An aromatic side chain, a phenylalanine on one of the target's strands, sits amid a surface otherwise rich in arginines. The target is a bacterial nickel transport system ATP-binding protein, and the design facing it is a 90-residue minibinder that makes contact through two helices.

Target sequence: MLSVDRVEKSYNKGGLFSRERQTVLKNISFEWGQGECLGIIGESGSGKSTLGRLLLGIEKPDQGTILFRGKRIEDRRVRLGNISAVFQDYTSSINPFYTVEEAILEPLTLQRKVQQDIKGKIDDLLYQVGLNSSYRKKYPHELSGGEIQRVCIARAVSTEPKCVLLDEAISSLDSSVQIQVLELLINLREFYNMGYIFITHDIQAAAYICDRMMIIRNGQIEEMVKIEQLKDVQSAYARKLLQMIIA

Starting binder: HSAFEIVEEMLEEIENEANQLVHQGEMLKDNIEELADFVEDTEDDDDEDDEEEIVFFYADILMAARVFKQMAGQLIEQILELEEFIKENQ

Modelled complex:
């Protein structure tokens, strides 16, 4: 589904007149399969967020290629309706003047895909993210952080995408709410036959929902491991990072 | 490492994130300009395919704006961490 080949990314380091560059991603290659949940795990500064932006197609790599179904991801026609995202900062992710139903409908309205049974679709989406129909007319200020994130997830899946990029999507939530959100994500993945790319520093969360983990360090893939084989990781760095799970 | 060396490392991380945020802002600007150019080039052509193409531009601009906002929030968090470190180590 996604194919990443020898991707590199750098940024200018320092002020406007600086010629120094910061290399953030170095020779990144991997594949993501249809319906797969891939965890991208790394510490701050590892390059995981930069990789996420490249996978969304909103930044271009300096070297290498990213293909979605064999086509370059830089092409807007390749991405629209196929790749969605959910981010960590939910407090301003929804227009404060929109009701819940307006927020969920936004991608469908933009893409001119509003169907005649739209109220039924909204009710189904709300149910699938653990909210009832009474939430349709509520505004963001009437919602908890966990409820806002559930609405963001409903919005992200409303177009029935093939891939949802989850960029630290549960990191600001309480532990009990995190589990609830992870469970609904598992159910949505099965129902819509979609997959995830889950970018997080929370290894336990990734182990809960992902099929594989990619450990990224200093802009490089340190190790790729299936969840069933976490105890078999070879890298000393990967073993240290996974210590709380495999010990 | 000394407290001074830790602050230097935190400042370097903040600078790197700020540079990436500036880049993302430039990408957002370029997307908006590309849309404006597309609209200008097609004003005299009532082609329905052009209207569908505009949807692709709007979707990209919205995604880029959300990414820009997410990065700004992350930068604020890093600055707050630096402030807390300085308070604890003065």
């Amino acid at each position: 589904m996604l194919s990443v080949d020898r991707v590199e990314k750098s940024y200018n380091k320092g002020g406007l007149f600086s010629r120094e560059r910061q290399t953030v991603l170095k020779n990144i290659s991997f594949e993501w399969g249809q319906g797969e949940c891939l965890g991208i795990i790394g510490e701050s500064g590892s390059g995981k967020s930069t990789l996420g932006r490249l996978l969304l197609g909103i930044e271009k790599p300096d070297q290498g290629t990213i293909l979605f179904r064999g086509k370059r991801i830089e092409d807007r026609r390749v991405r629209l309706g196929n790749i969605s995202a959910v981010f960590q900062d939910y407090t301003s992710s929804i227009n404060p003047f929109y009701t819940v139903e307006e927020a969920i409908l936004e991608p469908l309205t933009l893409q001119r895909k509003v169907q005649q049974d739209i109220k039924g679709k909204i009710d189904d989406l709300l149910y699938q993210v653990g909210l009832n129909s009474s939430y349709r007319k509520k505004y963001p200020h009437e919602l908890s952080g966990g409820e806002i994130q559930r609405v963001c997830i409903a919005r992200a899946v409303s177009t029935e995408p093939k891939c949802v990029l989850l960029d630290e999507a549960i990191s600001s939530l309480d532990s009990s709410v995190q589990i609830q959100v992870l469970e609904l994500l598992i159910n949505l993945r099965e129902f819509y036959n979609m997959g995830y790319i889950f970018i997080t520093h929370d290894i336990q969360a990734a182990a809960y929902i992902c099929d594989r983990m990619m450990i990224i360090r200093n802009g490089q893939i340190e190790e790729m491991v299936k969840i069933e084989q976490l105890k078999d990781v070879q890298s000393a760095y990967a073993r240290k990072l996974l210590q709380m799970i495999i010990a | 490492h000394s407290a001074f060396e830790i602050v230097e490392e935190m400042l370097e991380e903040i600078e790197n994130e700020a540079n990436q945020l500036v880049h993302q802002g430039e990408m957002l600007k370029d997307n908006i300009e590309e849309l404006a150019d597309f609209v200008e080039d097609t004003e005299d052509d009532d082609d329905e395919d052009d209207e569908e193409e505009i949807v692709f531009f709007y979707a990209d601009i919205l995604m880029a704006a959300r990414v820009f906002k997410q990065m700004a929030g992350q930068l604020i968090e890093q600055i707050l961490e630096l402030e807390e470190f300085i308070k604890e180590n003065q």

Every structure and binding effect described here is a computational prediction, with no measurement behind it. Each step applies several edits to the template, the best design so far, and only a predicted improvement carries forward. Edits always refer to the binder.

## Step 1: Along helix 2

Is a colleague right to suspect that F56I, R66K, V67M and Q70L weaken binding?

Result: Yes, predicted binding is weaker. The binder's K66 loses the arginine's salt bridge to target E106 yet stays near the like-charged R155. Leucine at 70 cannot make glutamine's hydrogen bond to the target's D89 backbone. The new side chains at 56 and 67 keep the old partners.

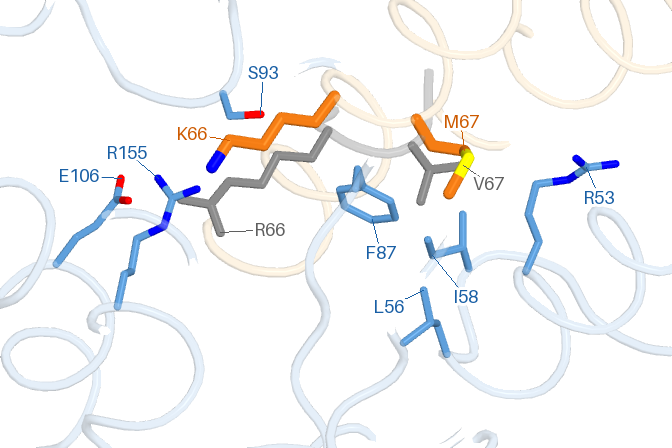
V67M and R66K near target R53, I58, F87 and E106, with old side chains gray, new ones orange and target residues blue. Here and below, any dashes link polar atoms that lie close in one sampled model; the text goes by what most predictions agree on, which may be fewer bonds.

## Step 2: Positions 12, 59 and 63

Do E12M, A59L and M63H tighten the binder's hold?

Result: Seemingly not; the predicted grip loosens greatly. Methionine at 12 gives up a salt bridge to target K13, while leucine at 59 fills in against target L80 and L110. Histidine at 63 keeps target I58 and F87 but trades A85 for L56. Its polar ring may suit this greasy patch poorly.

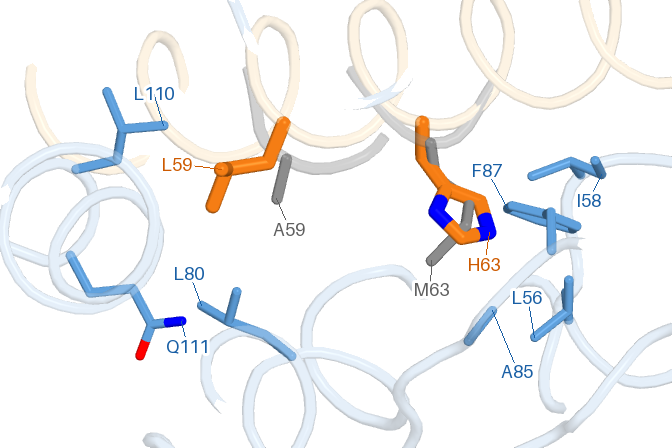
M63H and A59L among target I58, L80, F87 and L110.

## Step 3: Trading side chains on both helices

Do N16L, H23V and E53Q compromise recognition of the target?

Result: No, predicted recognition is about the same. Leucine at 16 adds target V24 to the existing Q22 contact. Valine at 23 keeps target Y11 but loses E59, and neutralizing 53 removes its salt bridge to target R77. Gains and losses may cancel.

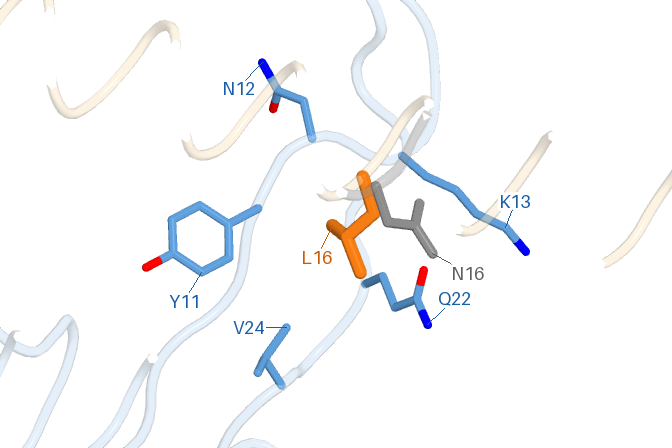
N16L beside target Q22 and V24.

## Step 4: A proline, a lysine and an asparagine

Would Q24P, E34K and Q70N disrupt binding?

Result: Yes, the prediction is weaker binding. Reversing the charge at 34 removes a salt bridge to target R76, and proline at 24 may strain helix 1. Asparagine at 70 still touches target F87 and hydrogen-bonds to the Q88 and D89 backbone, making it a less obvious culprit.

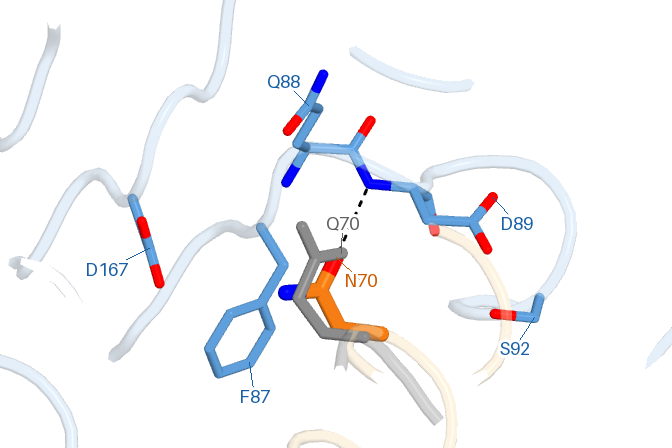
Q70N beside target F87, Q88 and D89.

## Step 5: Like for like

How do F57Y, D60E and K69R rate: better, worse or equivalent?

Result: A far worse binder, by prediction. The longer acid at 60 keeps its salt bridge to target R79 but loses R76, as does the binder's E34, although its E53 picks R76 up. Positions 57 and 69 change little. These conservative swaps may upset a closely fitted charge network.

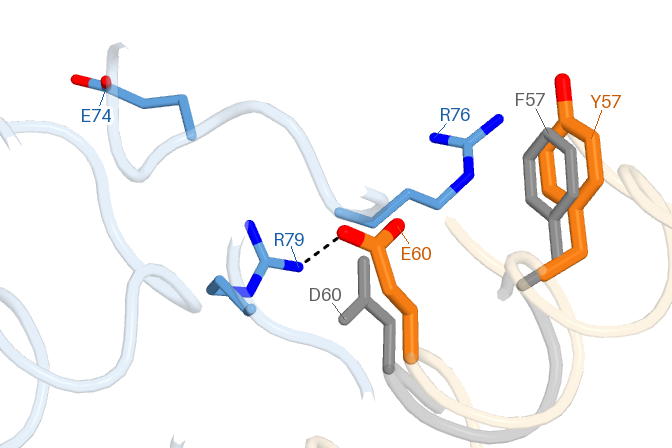
D60E and F57Y near target R76 and R79.

## Step 6: Longer side chains on helix 2

A colleague expects A59I, D60E and Q70R to bind more poorly. Is that so?

Result: Yes, modelled binding drops. Isoleucine at 59 meets target L80 and L110. Glutamate at 60 bridges both target R76 and R79 this time, though it no longer nestles against R76. Arginine at 70 swaps the backbone bond to target D89 for a bond to Q88 and a salt bridge to D167. These contacts do not readily explain the drop.

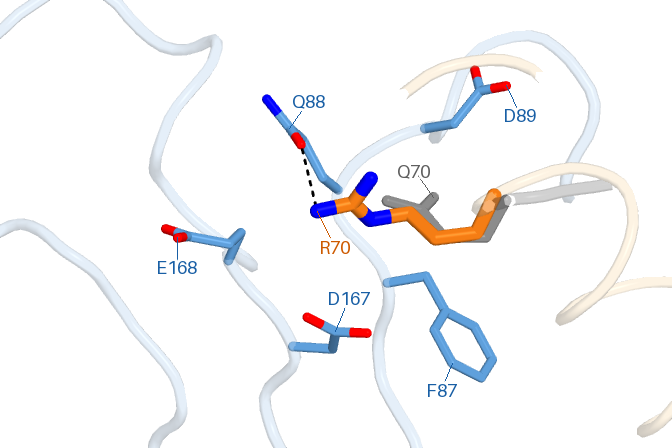
Q70R near target Q88, D89 and D167.

## Step 7: Positions 58, 67 and 74

Does the Y58R, V67W, Q74N variant hold on more tightly?

Result: Seemingly not; it is predicted to be far worse, and cannot be placed reliably on the target. In the template, valine at 67 sits among target R53, I58 and F87, where tryptophan may be too big. That remains a guess without a trustworthy structure.

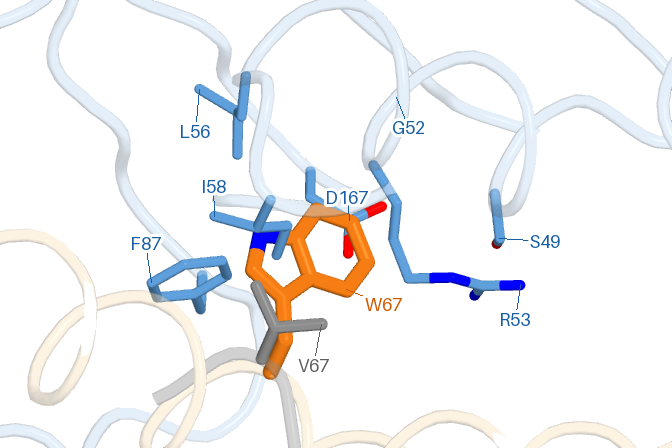
V67W with target R53, I58 and F87.

## Step 8: Positions 56, 60, 70 and 74

Is recognition compromised by F56W, D60Q, Q70K and Q74T?

Result: Yes, severely in the prediction, and the arrangement is too uncertain to read contacts from. Glutamine at 60 removes the charge that paired with target R76 and R79, while tryptophan adds bulk at 56, beside the same R76. Either could contribute.

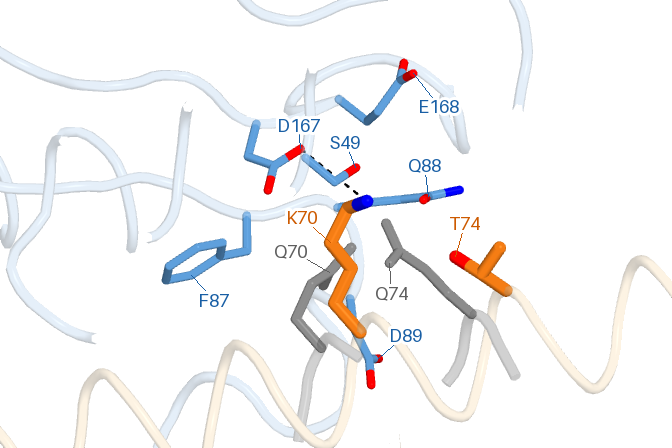
Q70K and Q74T with target F87, Q88 and D89.

## Step 9: Early in helix 2

Would E53Q, F56I and Y58R disrupt binding?

Result: No, computed binding looks undisturbed. Position 53 loses its salt bridge to target R77, and 58 lets go of target L110, so both contacts seem dispensable here. Isoleucine at 56 reaches target R76, R77 and L80 just as phenylalanine does, suggesting that the ring is optional.

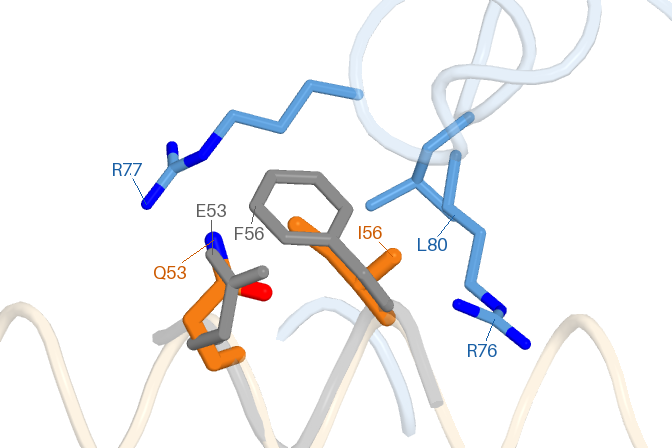
F56I and E53Q beside target R76, R77 and L80.

## Step 10: Replacing glutamines

Are Q20W, Q24I and Q70M better, worse or equivalent?

Result: Far worse in predicted binding. Tryptophan at 20 keeps target Y11 but loses hydrogen bonds to T50 and R53, while isoleucine at 24 settles against that R53. Methionine at 70 retains only target F87. Several nearby contacts also vanish, hinting that the added bulk shifts the fit.

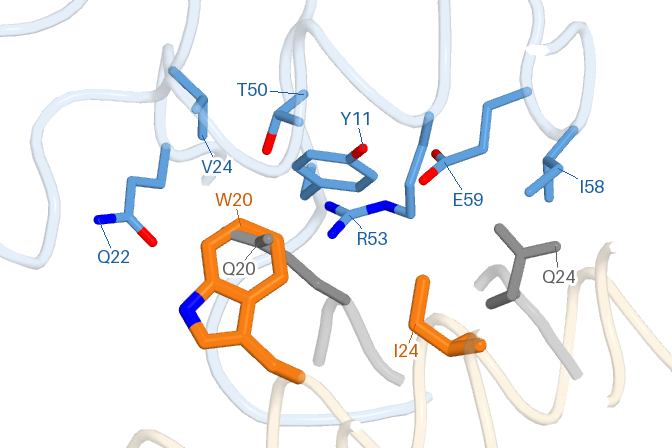
Q20W and Q24I near target Y11, T50 and R53.

## Step 11: New rings

Do N19Q, Q24H, E51Y and D60F weaken binding, as a colleague thinks?

Result: Yes, by a large predicted margin. Histidine at 24 gains a hydrogen bond to target E59, tyrosine at 51 leans on target R112, and 19 stays peripheral. But phenylalanine at 60 cannot form salt bridges with target R76 and R79, and the binder's E34 loses R76 too. Nonpolar contact seems a poor substitute there.

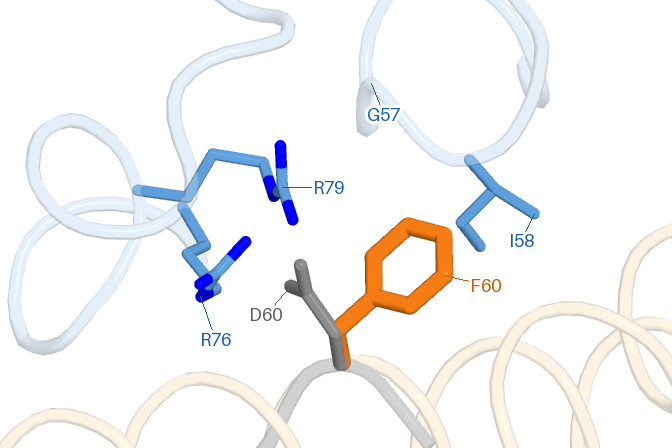
D60F beside target I58, R76 and R79.

## Step 12: Positions 20, 57, 66 and 67

Do Q20M, F57L, R66S and V67I give a tighter hold?

Result: Seemingly not; the predicted grip stays similar. Position 20 loses its hydrogen bonds but keeps target Y11, and 57 and 67 keep their partners. Serine at 66 gives up the salt bridge to target E106 but also escapes the positive R155, which may offset the loss.

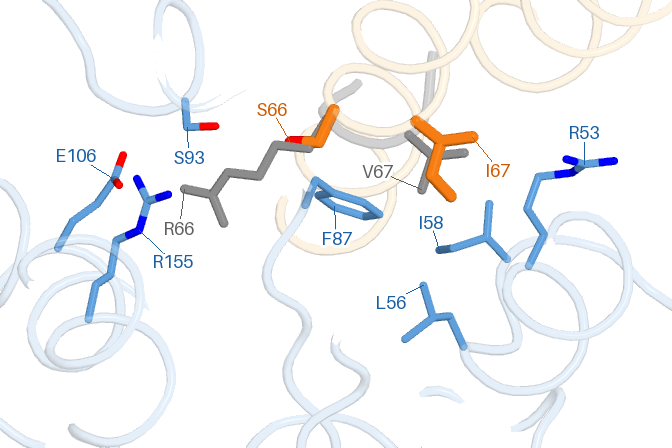
V67I and R66S near target I58, F87, E106 and R155.

## Step 13: A greasier rim

Do E12I, N19L, E53L and L62F compromise recognition?

Result: Yes, predicted recognition suffers. Leucines at 19 and 53 rest against target K13 and R77, and phenylalanine at 62 reaches target E106 and L110. However, the salt bridges from 12 to K13 and from 53 to R77 disappear, leaving those target charges perhaps less well compensated.

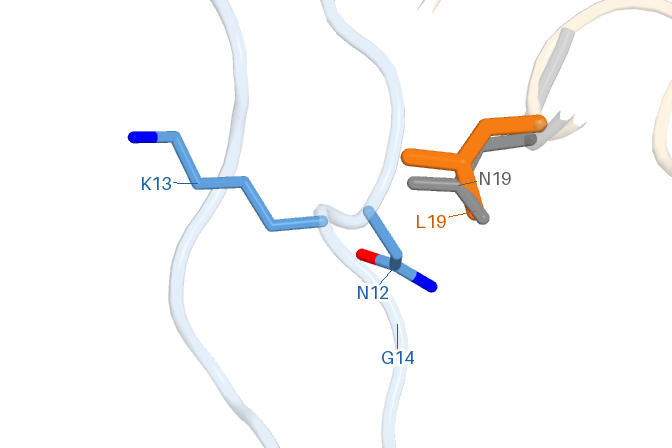
N19L beside target N12, K13 and G14.

## Step 14: Lysines and a leucine

Would Q20K, F56L and Y58K disrupt binding?

Result: No, they enhance predicted binding, and this becomes the template. Lysine at 20 keeps target Y11 while losing the hydrogen bonds to T50 and R53. Leucine at 56 keeps target R76, R77 and L80, and lysine at 58 still touches target L110. With no new partners, the contacts leave the gain unexplained, and no single edit can take credit.

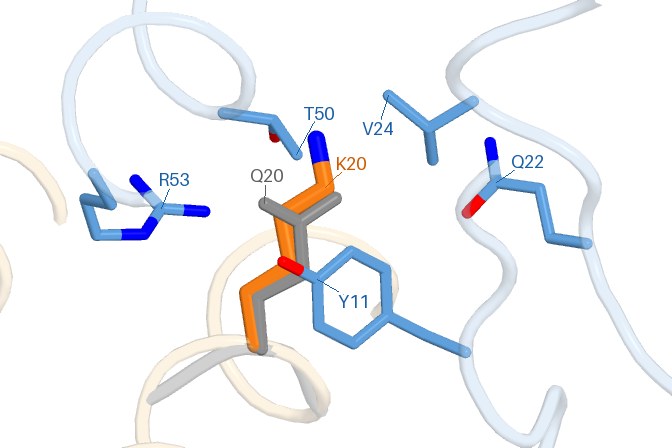
Q20K near target Y11, T50 and R53.

## Step 15: Positions 20, 24 and 53

Is the K20L, Q24Y, E53Q variant better, worse or equivalent?

Result: A worse binder, as modelled. Leucine at 20 keeps target Y11, and 53 again loses its salt bridge, a loss tolerated earlier. Tyrosine at 24 presses against target R53 and E59, while the binder's M71 and H23 lose those respective partners. The ring may be displacing them.

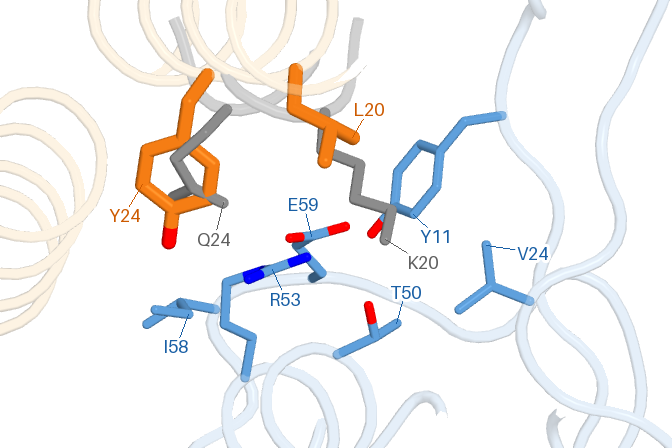
Q24Y and K20L near target Y11, R53 and E59.

## Step 16: Large and small

Is a colleague correct that K20F, H23G and A59W bind more poorly?

Result: Yes, far more poorly by prediction. Phenylalanine at 20 adds target R53, and tryptophan at 59 meets target L80 and L110. Glycine at 23 abandons target Y11 and E59 and may loosen the helix. Every variant enlarging 59 has fared worse, so room there may be limited.

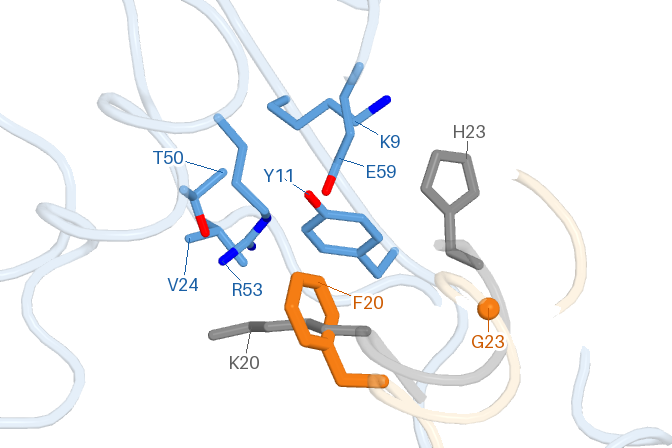
K20F and H23G near target Y11, R53 and E59.

## Step 17: Positions 22, 24, 55 and 66

Do V22F, Q24Y, V55N and R66Q tighten the hold?

Result: Seemingly not; the computed grip loosens. Position 22 keeps target L16, and asparagine at 55 trades target Q111 for a hydrogen bond to the L110 backbone. Tyrosine at 24 again takes target E59 as the binder's H23 loses it. Glutamine at 66 drops the salt bridge to target E106, though serine's result suggests that loss can be absorbed.

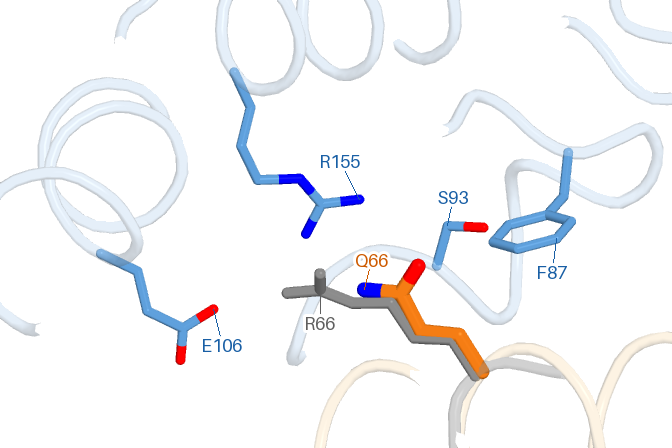
R66Q near target F87, E106 and R155.

## Step 18: Positions 16, 51, 70 and 73

Do N16L, E51L, Q70N and G73S compromise recognition?

Result: No, predicted recognition improves, and these edits are kept. Serine at 73 hydrogen-bonds to target D89, where glycine had no steady contact. Asparagine at 70 makes fewer hydrogen bonds than glutamine but retains target F87 and the D89 backbone. Leucine at 16 keeps target Q22, and 51 gives up the template's salt bridge to target R112. The serine is a plausible contributor, though it is never tested alone.

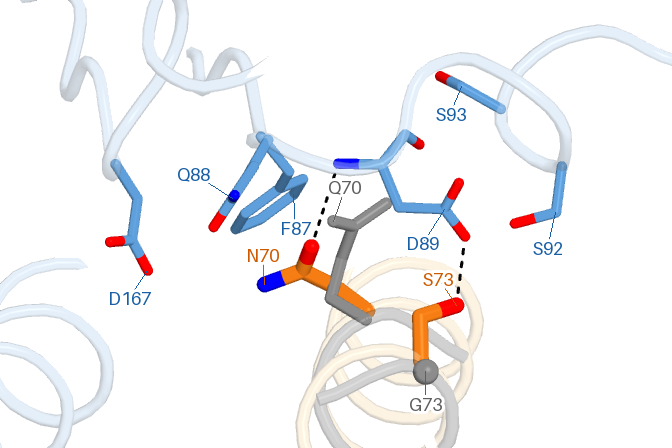
Q70N and G73S beside target F87, Q88 and D89.

## What this target wants

The best design carries N16L, Q20K, E51L, F56L, Y58K, Q70N and G73S. Its interface is modelled with confidence, and it is predicted to bind far better than the start.

Final binder: HSAFEIVEEMLEEIELEANKLVHQGEMLKDNIEELADFVEDTEDDDDEDDLEEIVLFKADILMAARVFKNMASQLIEQILELEEFIKENQ

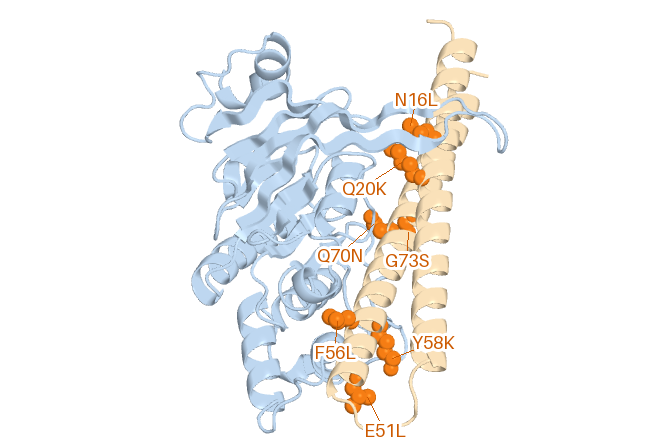
The final complex, with the target pale blue, the binder pale orange and side chains that differ from the start as orange spheres.

The predictions favor acids facing the target's arginine cluster, especially the binder's D60 against R76 and R79, supported by E34. They favor moderate hydrophobic side chains nearby: leucine at 56 against target L80, and methionine at 63 and valine or isoleucine at 67 against target I58 and F87.

At the target's D89 loop, the favored design uses short hydrogen-bonding side chains, asparagine at 70 and serine at 73. On helix 1, lysine at 20 and histidine at 23 cover target Y11, while E12 is worth keeping near target K13.

Because edits come in groups, the warnings are patterns rather than proof. The predictions disfavor replacing the binder's D60, even with glutamate, changing its Q24, enlarging its A59, or putting bulky rings at 20 or 67. Extra contact alone often brings no predicted gain.